# Nanobody Design Against an EthD Domain-Containing Protein

The target is an EthD domain-containing protein from Pseudomonadota, and the sequence shown may be one domain of it. The binder is a nanobody, a single antibody domain that reaches its target mainly through three loops, CDR1, CDR2 and CDR3.

Target sequence: MLKMTMLVRRLPSLDHDEFDRYWREAHGPLVTRLALPLRIRRYVQTTVDAGDPVQDALRQARGTLAVDFDGLGELWWDSLDDYRAVRSTPEGLAAVAEVTADERRFVDLSRSCLWFGIERPMIG

Starting binder sequence: QVQLVESGGGLVQAEGSLRLSCLVSGDSSFFVFRGWYRQAPGKQREFVARIFFDGSADYADSVRGRFTISKDNSKKTLYLQMGSLQPEDTAVYYCRLHSGNTYWGQGTQVTVSS

Predicted starting complex, target first:
């Protein structure tokens, strides 16, 4: 399957609660409603739990950098061909336009990044 | 092209009540949230209350239970009902709307005398 991962940073004008609330309660349901014309097989939002003391201790013990982003969005398609086929129908084009317009309401695209990934199952 | 105009500020006695209004005009068919912020002299602007696209509301701890945010979509108006007012509530109150861009009103003065 094709996987796309997006590292998401919120618009500078939003606090974390405003961003998280909209992402979870508005954008998520929008993507879910449009999953068929977008040919999306799976969609996962992963938030950063900034207040977890176990996570803070782990980060200190490992010496990793502090998290400076707000979350990850992950999407799956059956194939790259299925991803590209979305844009070959009016319904698919309209769905892409609606999702991308909604994304601009809460995501700072200039400070976010996305990529297609290769999954290597190591356990399972 | 979106404009916010606050009204309803003024002078009020401690323990009194006041209702602020924010009229939204221009091309504003959708919003992520609308809210009220305030700025006392010499202090940073602080969050007071906000109402989200789904109608749910958040409040700053300092105003919870005393203030109520509400909206009338037919009148394109956001309200802040302020009760049990104290001198510490004295500030300029600003209306805010976020739709992807953030818009602010000019502010309305609220003064609470002891």
């Amino acid at each position: 399957m094709l996987k796309m991962t997006m590292l998401v940073r919120r618009l500078p004008s939003l606090d974390h609660d405003e961003f998280d609330r909209y992402w979870r309660e508005a954008h998520g349901p929008l993507v879910t409603r449009l999953a068929l014309p977008l040919r999306i097989r799976r969609y996962v939002q992963t938030t950063v739990d900034a207040g977890d003391p176990v996570q803070d201790a782990l980060r200190q013990a490992r010496g990793t950098l502090a998290v400076d982003f707000d979350g990850l969005g992950e999407l799956w398609w059956d194939s790259l061909d299925d991803y590209r086929a979305v844009r070959s129908t009016p319904e698919g084009l309209a769905a892409v336009a609606e999702v991308t317009a909604d994304e601009r309401r809460f995501v700072d695209l200039s400070r976010s990044c996305l990529w297609f990934g290769i999954e290597r199952p190591m356990i399972g | 092209q979106v404009q916010l105009v606050e009204s309803g500020g003024g002078l009020v006695q401690a323990e009194g009540s006041l209702r602020l209004s924010c009229l939204v005009s221009g091309d504003s068919s959708f919003f992520v949230f609308r809210g009220w912020y305030r700025q006392a002299p010499g202090k940073q602007r602080e969050f007071v209350a906000r109402i989200f696209f789904d109608g749910s509301a958040d409040y700053a701890d300092s105003v919870r239970g005393r203030f109520t945010i509400s909206k009338d979509n037919s009148k394109k108006t956001l309200y802040l009902q302020m009760g049990s007012l104290q001198p510490e509530d004295t500030a300029v109150y600003y209306c805010r709307l976020h739709s992807g861009n953030t818009y602010w009103g000019q502010g309305t003065q609220v003064t609470v005398s002891s």

Residues are numbered sequentially along each chain, so binder numbers may differ from standard antibody schemes. Every structure and every binding outcome below is computed, not measured in a laboratory.

The site on the target combines helix and loop. One helical stretch offers D17, E18, R21, Y22, E25 and A26; another part of the surface offers R104, R105 and F106. Beside them lies a loop with L11, S13, L14 and D15. The chemistry is mixed: acidic groups at D15, E18 and E25, basic groups at R21 and R105, and greasy or aromatic surface at L14 and Y22.

In the starting model, binder R50 (CDR2) and R96 (CDR3) both form salt bridges with target E18, and R50 also pairs with D15. The R96 side chain hydrogen-bonds to the backbone of S13. Binder F30, V32 and F33 (CDR1) and F52 and F53 (CDR2) supply hydrophobic contact, while S56, H98 and T102 add hydrogen bonds. Each mutant below is compared with the best design so far, which at first is the starting binder.

## 1. V32I

V32I likely makes the nanobody a looser binder than the starting design. Position 32 is in CDR1, where V32 rests against target Y22. The modelled I32 keeps that contact and adds one with R105, so the contacts don't explain the predicted decline. A longer side chain that touches more of the target is not automatically an improvement. The edit is dropped and V32 stays.

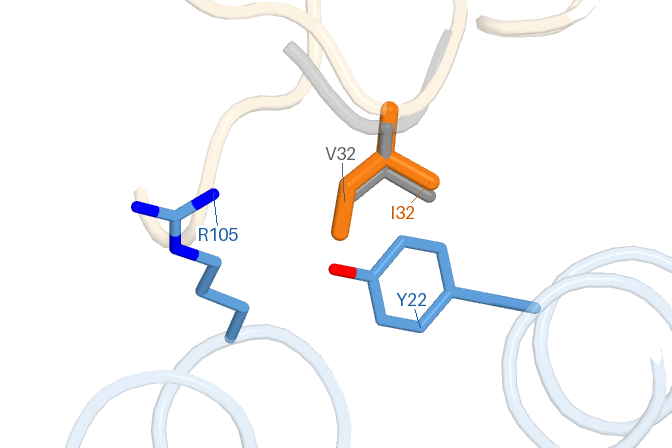
Close-up of V32I, with the old side chain in gray, the new one in orange and target residues Y22 and R105 in blue. Dashes in these pictures mark polar contacts in a single prediction; the text counts only contacts that most of the models share.

## 2. F53W

Swapped into the best design so far, F53W is predicted to boost binding to the target. Position 53 is in CDR2, where F53 lies against Y22, E25 and A26. The modelled W53 holds all three and extends to R21. A plausible reason is that the larger aromatic ring covers more of this helix. One feature runs the other way: binder D54 now sits near target E25, and two negative charges tend to repel. W53 is carried forward.

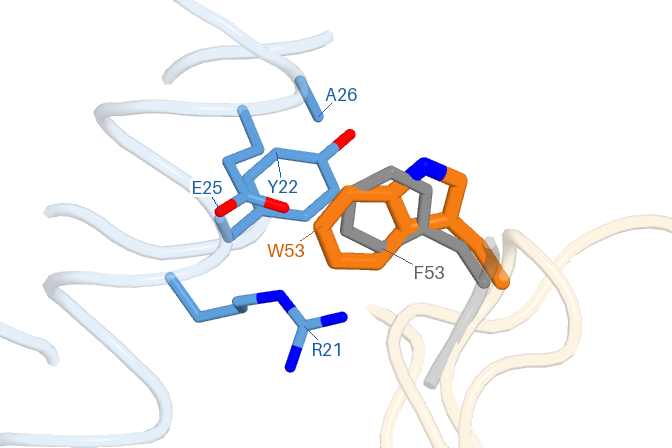
Close-up of F53W, with target residues R21, Y22, E25 and A26.

## 3. S99E

A change is made to the binder: S99E. The predicted outcome for binding is about no change. S99 is in CDR3 and has only marginal contact with target R105. In the mutant, the backbone of residue 99 hydrogen-bonds to R105; the new glutamate side chain is not what makes this bond. Elsewhere, a salt bridge between binder D54 and target R21 disappears. One polar contact gained and one lost may roughly cancel. The edit is not kept.

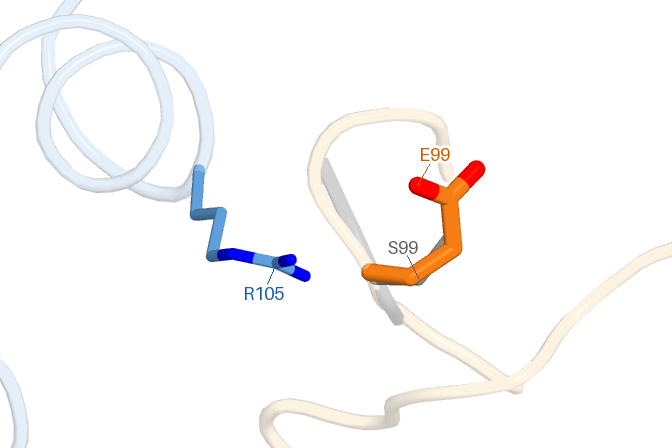
Close-up of S99E, with target residue R105.

## 4. R96Y

Owing to R96Y, the complex is predicted to weaken severely. R96 is in CDR3, and its side chain does two jobs: it forms a salt bridge with target E18 and hydrogen-bonds to the backbone of S13. For Y96 the model settles on no trustworthy placement, so its new contacts can't be read. Tyrosine is polar at its tip but carries no positive charge, which probably leaves E18 without its partner. R96 stays.

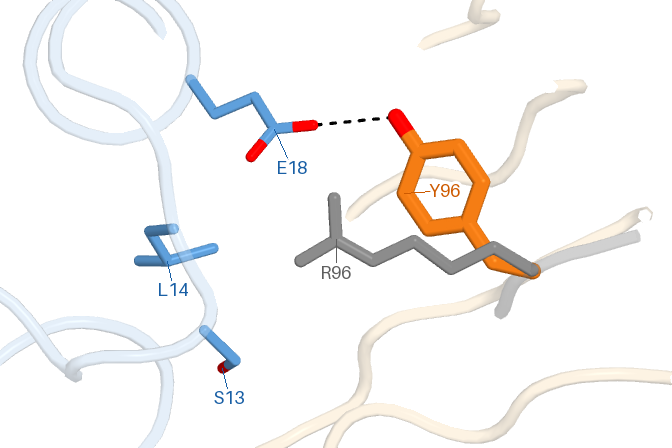
Close-up of R96Y, with target residues S13, L14 and E18.

## 5. R96L

Against the target, the R96L mutant is predicted to perform far worse than the best design so far. The same CDR3 arginine is replaced, this time by a purely hydrophobic side chain. Leucine can offer neither the salt bridge to E18 nor the hydrogen bond to the backbone of S13, and that loss is the likely reason. Again the binding pose can't be predicted with confidence. R96 stays.

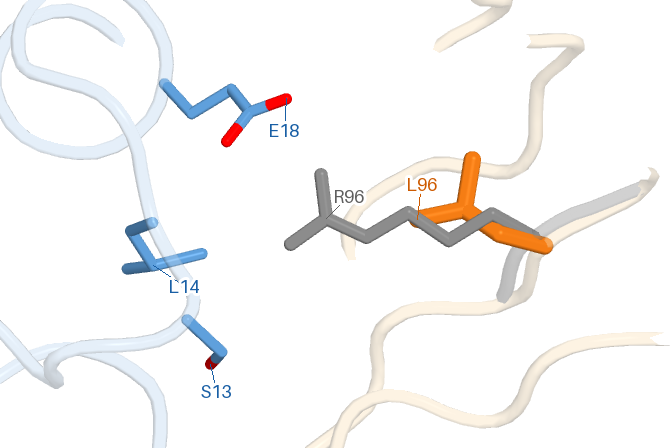
Close-up of R96L, the variant laid onto the earlier design's pose, with target residues S13, L14 and E18.

## 6. H98Y

H98Y likely makes a much looser binder than the best design so far. H98, also in CDR3, lies against target L14 while its side chain hydrogen-bonds to the backbone of R105. Tyrosine is aromatic and can hydrogen-bond too, yet the prediction gives no reliable pose for it. Its greater size may be the problem, since the ring and hydroxyl together reach further than histidine does. H98 stays.

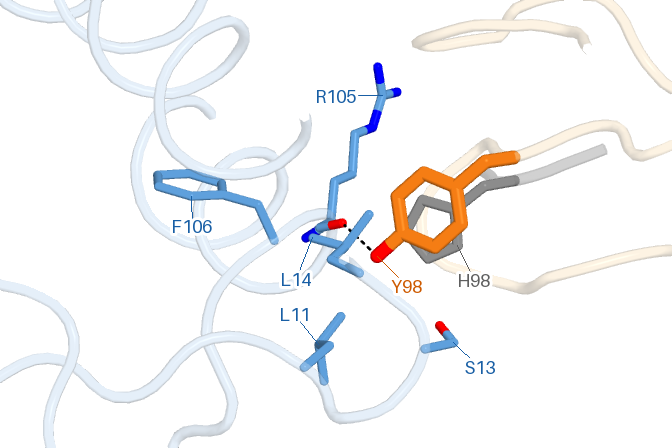
Close-up of H98Y, with target residues L11, S13, L14, R105 and F106.

## 7. S56G

Swapped into the best design so far, S56G is predicted to leave binding about the same. S56 is in CDR2 and hydrogen-bonds to target R21. Glycine has no side chain to do this and keeps only slight contact with R21. Elsewhere in the model, the backbone of binder S99 gains a hydrogen bond to R105, and D54 no longer crowds the like-charged E25. These shifts may offset the lost bond. The edit is not kept, so S56 stays.

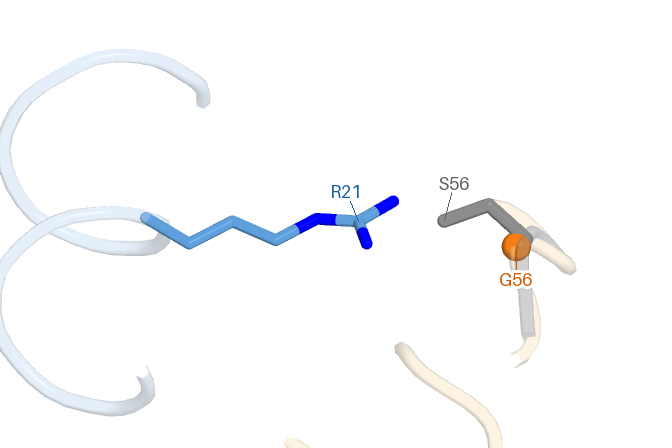
Close-up of S56G, with target residue R21.

## 8. H98I

A change is made to the binder: H98I. The predicted outcome for binding is a steep decline. At this CDR3 position, isoleucine could in principle still meet the greasy L14, but its side chain can't hydrogen-bond to the backbone of R105 as H98 does. That missing polar contact is a likely cause, though the mutant has no dependable pose in which to check it. H98 stays.

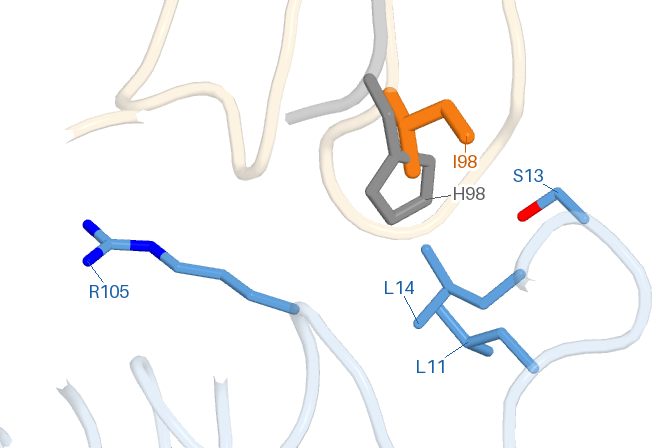
Close-up of H98I, with target residues L11, S13, L14 and R105.

## 9. R96G

Owing to R96G, the complex is predicted to weaken severely. Glycine removes the whole R96 side chain, and with it both the salt bridge to target E18 and the hydrogen bond to the backbone of S13. Nothing is left at this position to replace them, which probably accounts for the decline. The model can't place this mutant with confidence either. R96 stays.

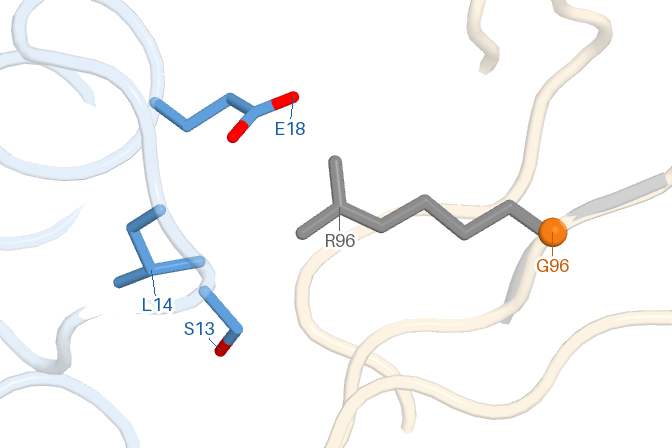
Close-up of R96G, the variant laid onto the earlier design's pose, with target residues S13, L14 and E18.

## 10. T102R

Against the target, the T102R mutant is predicted to perform far worse than the best design so far. T102 sits near the end of CDR3, where it hydrogen-bonds to target S13. Arginine can also form hydrogen bonds, but it is much longer and carries a charge. Its bulk is a reasonable suspect in a spot that holds a small side chain, although no credible pose emerges to confirm this. T102 stays.

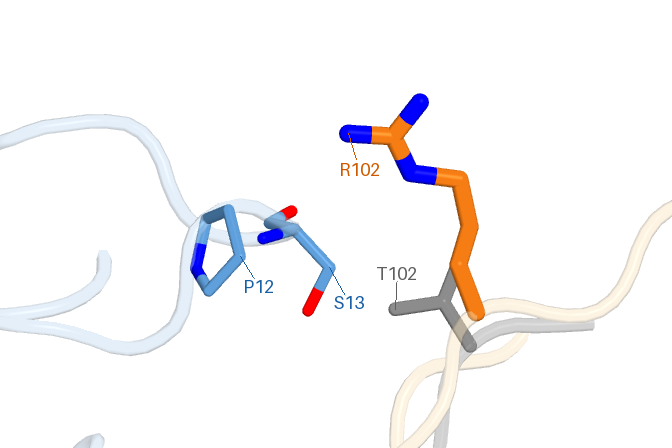
Close-up of T102R, with target residues P12 and S13.

## 11. W53L

W53L likely makes a much looser binder than the best design so far. The edit replaces the CDR2 tryptophan carried forward earlier, which touches R21, Y22, E25 and A26. Leucine is hydrophobic but smaller and not aromatic, so it probably can't cover the same stretch of helix. The modelled pose is too uncertain to show which contacts survive. W53 stays.

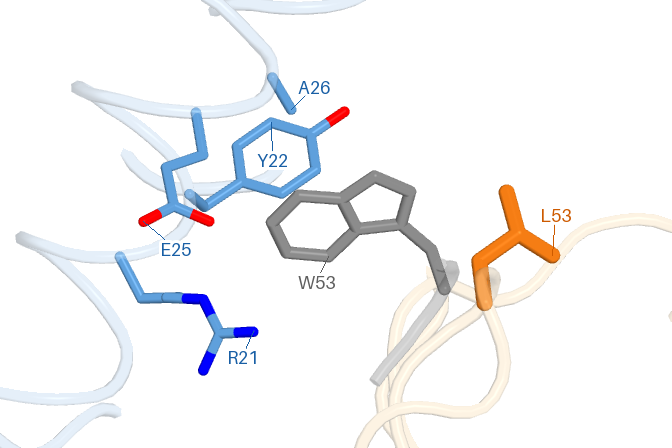
Close-up of W53L, the variant laid onto the earlier design's pose, with target residues R21, Y22, E25 and A26.

## 12. R50I

Swapped into the best design so far, R50I is predicted to impair binding to the target. R50, in CDR2, forms salt bridges with target D15 and E18 and also lies along E18. I50 keeps only a glancing contact with E18. The likely reason is simple: an uncharged side chain can't pair with two acidic residues. The salt bridge between binder D54 and target R21 is lost as well. R50 stays.

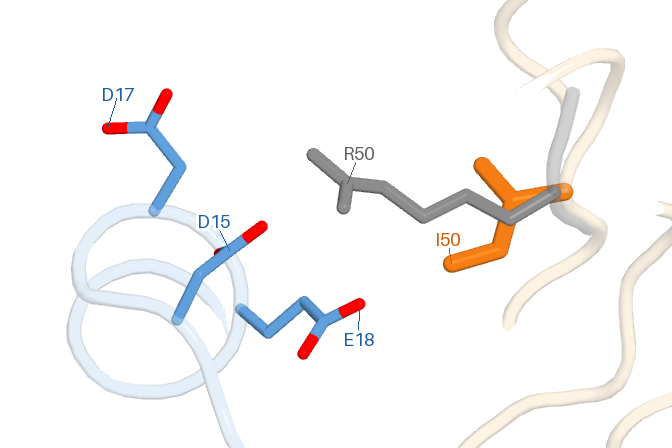
Close-up of R50I, with target residues D15, D17 and E18.

## 13. V32W

A change is made to the binder: V32W. The predicted outcome for binding is a steep decline. V32, in CDR1, makes a modest contact with target Y22. Tryptophan is far larger, and the space that suits valine may not admit it. The model finds no pose it can stand behind, so the clash is an inference and not an observation. V32 stays.

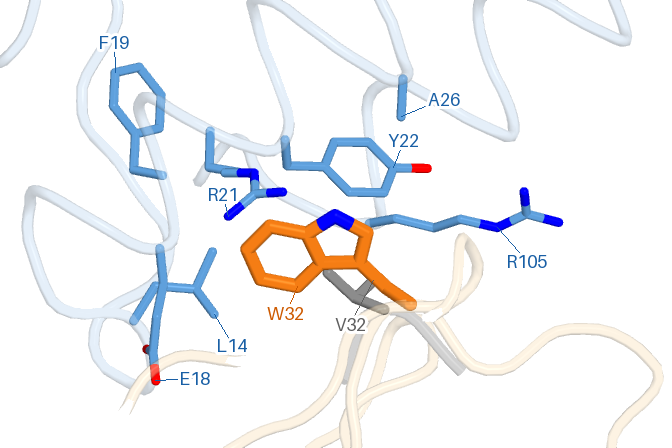
Close-up of V32W, with target residues L14, E18, F19, R21, Y22, A26 and R105.

## 14. V32I, now alongside W53

Owing to V32I, the complex is predicted to strengthen. This edit was tried before, when position 53 was still phenylalanine, and it was predicted to hurt. Now W53 is present, and that is the only difference between the two backgrounds. As before, I32 touches Y22 and R105 where V32 touches Y22 alone. Yet the model also loses F30's contact with Y22 and Y37's hydrogen bond to E18, so the contacts don't clearly explain the gain. What the pair of results does show is that the predicted effect of an edit can depend on its neighbors. I32 is carried forward with W53.

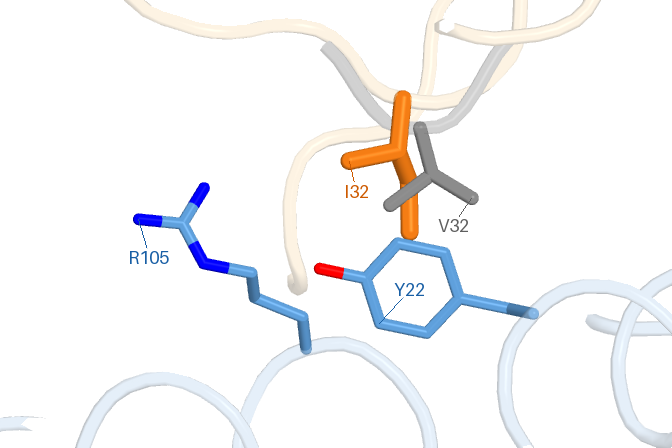
Close-up of V32I, with target residues Y22 and R105.

## 15. H98K

Against the target, the H98K mutant is predicted to perform far worse than the best design so far. Lysine is polar and can hydrogen-bond, but it is a long, flexible chain with a full positive charge and no ring. It is therefore a poor stand-in for H98, which rests on L14 while bonding to the backbone of R105. That mismatch is the probable reason, with no confident structure to test it. H98 stays.

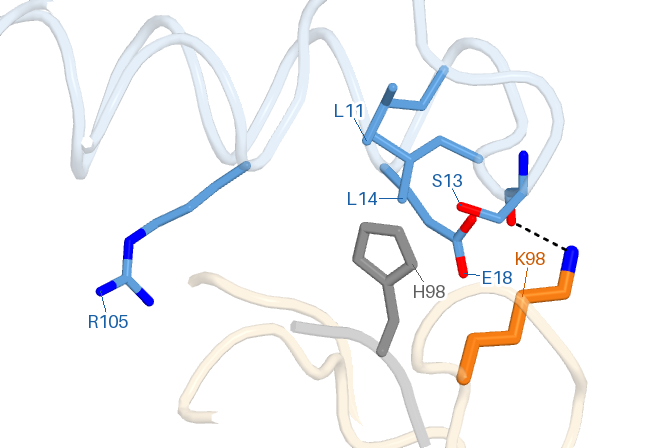
Close-up of H98K, with target residues L11, S13, L14, E18 and R105.

## 16. F33V

F33V likely makes a tighter binder than the best design so far. F33 is in CDR1 and lies against target L14 and E18. V33 gives up nearly all of this, keeping only faint contact with E18. The gains appear elsewhere: F30 regains its contact with Y22, F52 rests on E18, and the H98 side chain hydrogen-bonds to S13. Perhaps the smaller residue lets its neighbors settle closer to the target. V33 is carried forward with W53 and I32.

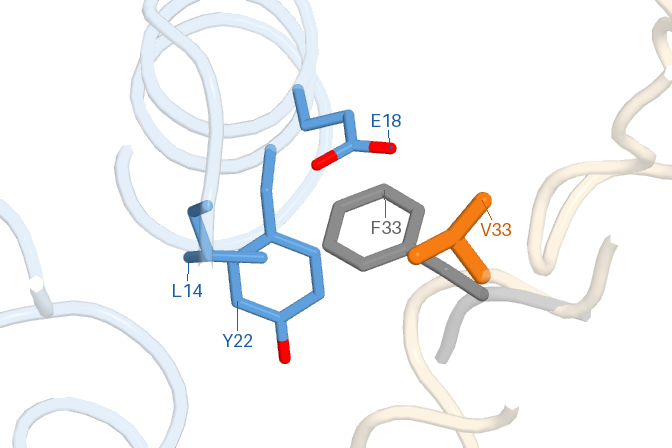
Close-up of F33V, with target residues L14, E18 and Y22.

## 17. R96Q

Swapped into the best design so far, R96Q is predicted to impair binding severely. Glutamine makes an informative comparison, because it is polar and can hydrogen-bond but has no charge. It could in principle still reach the backbone of S13, but it can't form a salt bridge with E18. This suggests that the positive charge of R96 matters, not just its polarity. The mutant's pose is unreliable. R96 stays.

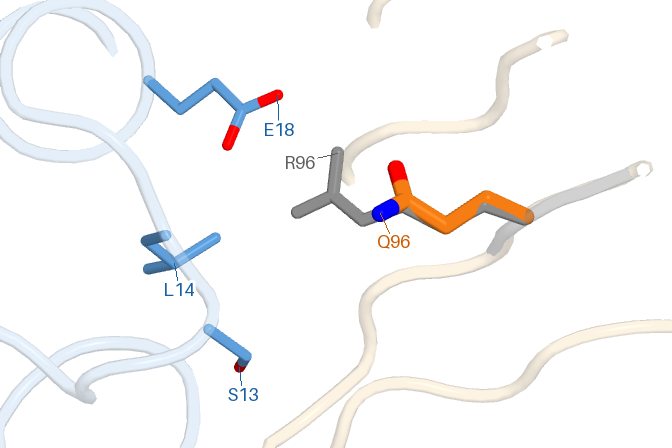
Close-up of R96Q, the variant laid onto the earlier design's pose, with target residues S13, L14 and E18.

## 18. G100M

A change is made to the binder: G100M. The predicted outcome for binding is a decline. G100, in CDR3, has no side chain and meets target R105 through a hydrogen bond between the two backbones. M100 instead lays its side chain against R104 and R105, and the backbone bond is gone. The new hydrophobic contact with two charged residues probably doesn't repay that loss. G100 stays.

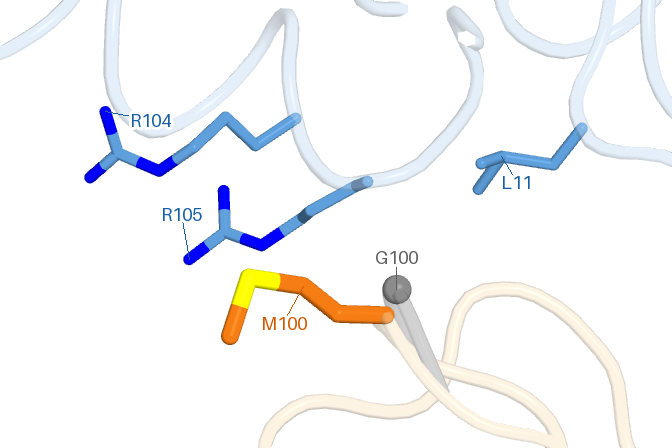
Close-up of G100M, with target residues L11, R104 and R105.

## 19. H98D

Owing to H98D, the complex is predicted to weaken severely. In the best design so far, the H98 side chain hydrogen-bonds to S13 and to the backbone of R105 while lying against L14. Aspartate is shorter, negatively charged and without a ring, so it probably can't cover L14 and keep both bonds. Once more, the prediction yields no confident pose. H98 stays.

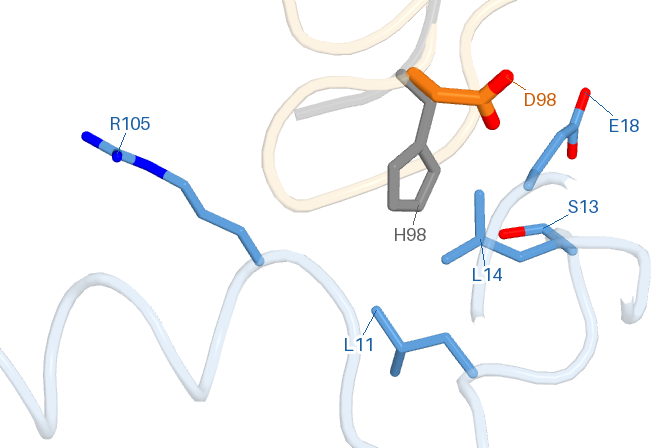
Close-up of H98D, the variant laid onto the earlier design's pose, with target residues L11, S13, L14, E18 and R105.

## The final design

The overall best design is the starting nanobody with F53W, V32I and F33V, and it is predicted to bind far better than the start. Its modelled interface is confident.

Final binder sequence: QVQLVESGGGLVQAEGSLRLSCLVSGDSSFFIVRGWYRQAPGKQREFVARIFWDGSADYADSVRGRFTISKDNSKKTLYLQMGSLQPEDTAVYYCRLHSGNTYWGQGTQVTVSS

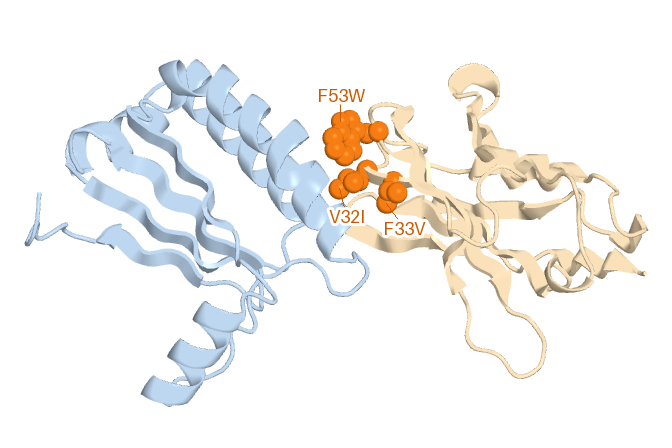
The whole final complex, with the target in pale blue, the binder in pale orange, and the side chains that differ from the start as orange spheres.

## What this target wants from a binder

The predictions favor a positive charge facing the acidic patch. R96 is the clearest case: tyrosine, leucine, glycine and glutamine all fail badly there, and none of them can form the salt bridge with target E18. Lysine is untested, so charge alone may not be enough. R50 plays a similar part against D15 and E18, although its one replacement, isoleucine, costs less.

Position 98 favors histidine. Tyrosine, isoleucine, lysine and aspartate are all predicted to be far worse, so aromaticity, greasiness, or charge of either sign is not sufficient by itself. What seems to matter is a compact ring that covers L14 and also hydrogen-bonds to the target. Nearby, T102 favors a small side chain that hydrogen-bonds to S13, and a bulky arginine is best avoided. G100 is best left as glycine, which keeps its backbone bond with R105, though only methionine has been tried in its place.

Position 53 favors a broad aromatic side chain over the helix around Y22, with tryptophan ahead of phenylalanine and leucine a poor choice. Position 32 favors a medium-sized hydrophobic residue: isoleucine helps once W53 is in place but not before, and tryptophan is predicted to be far too disruptive. Position 33 does better with valine than with phenylalanine, a reminder that less direct contact can still accompany a better complex.

Positions 56 and 99 look tolerant, since S56G and S99E change little. In the final model, binder D58 also forms a salt bridge with target R21, but no edit tests how much it contributes. For further design, the predictions favor keeping R50, R96, H98, G100 and T102, keeping W53 and I32 together, and treating any edit as provisional when the residues around it change.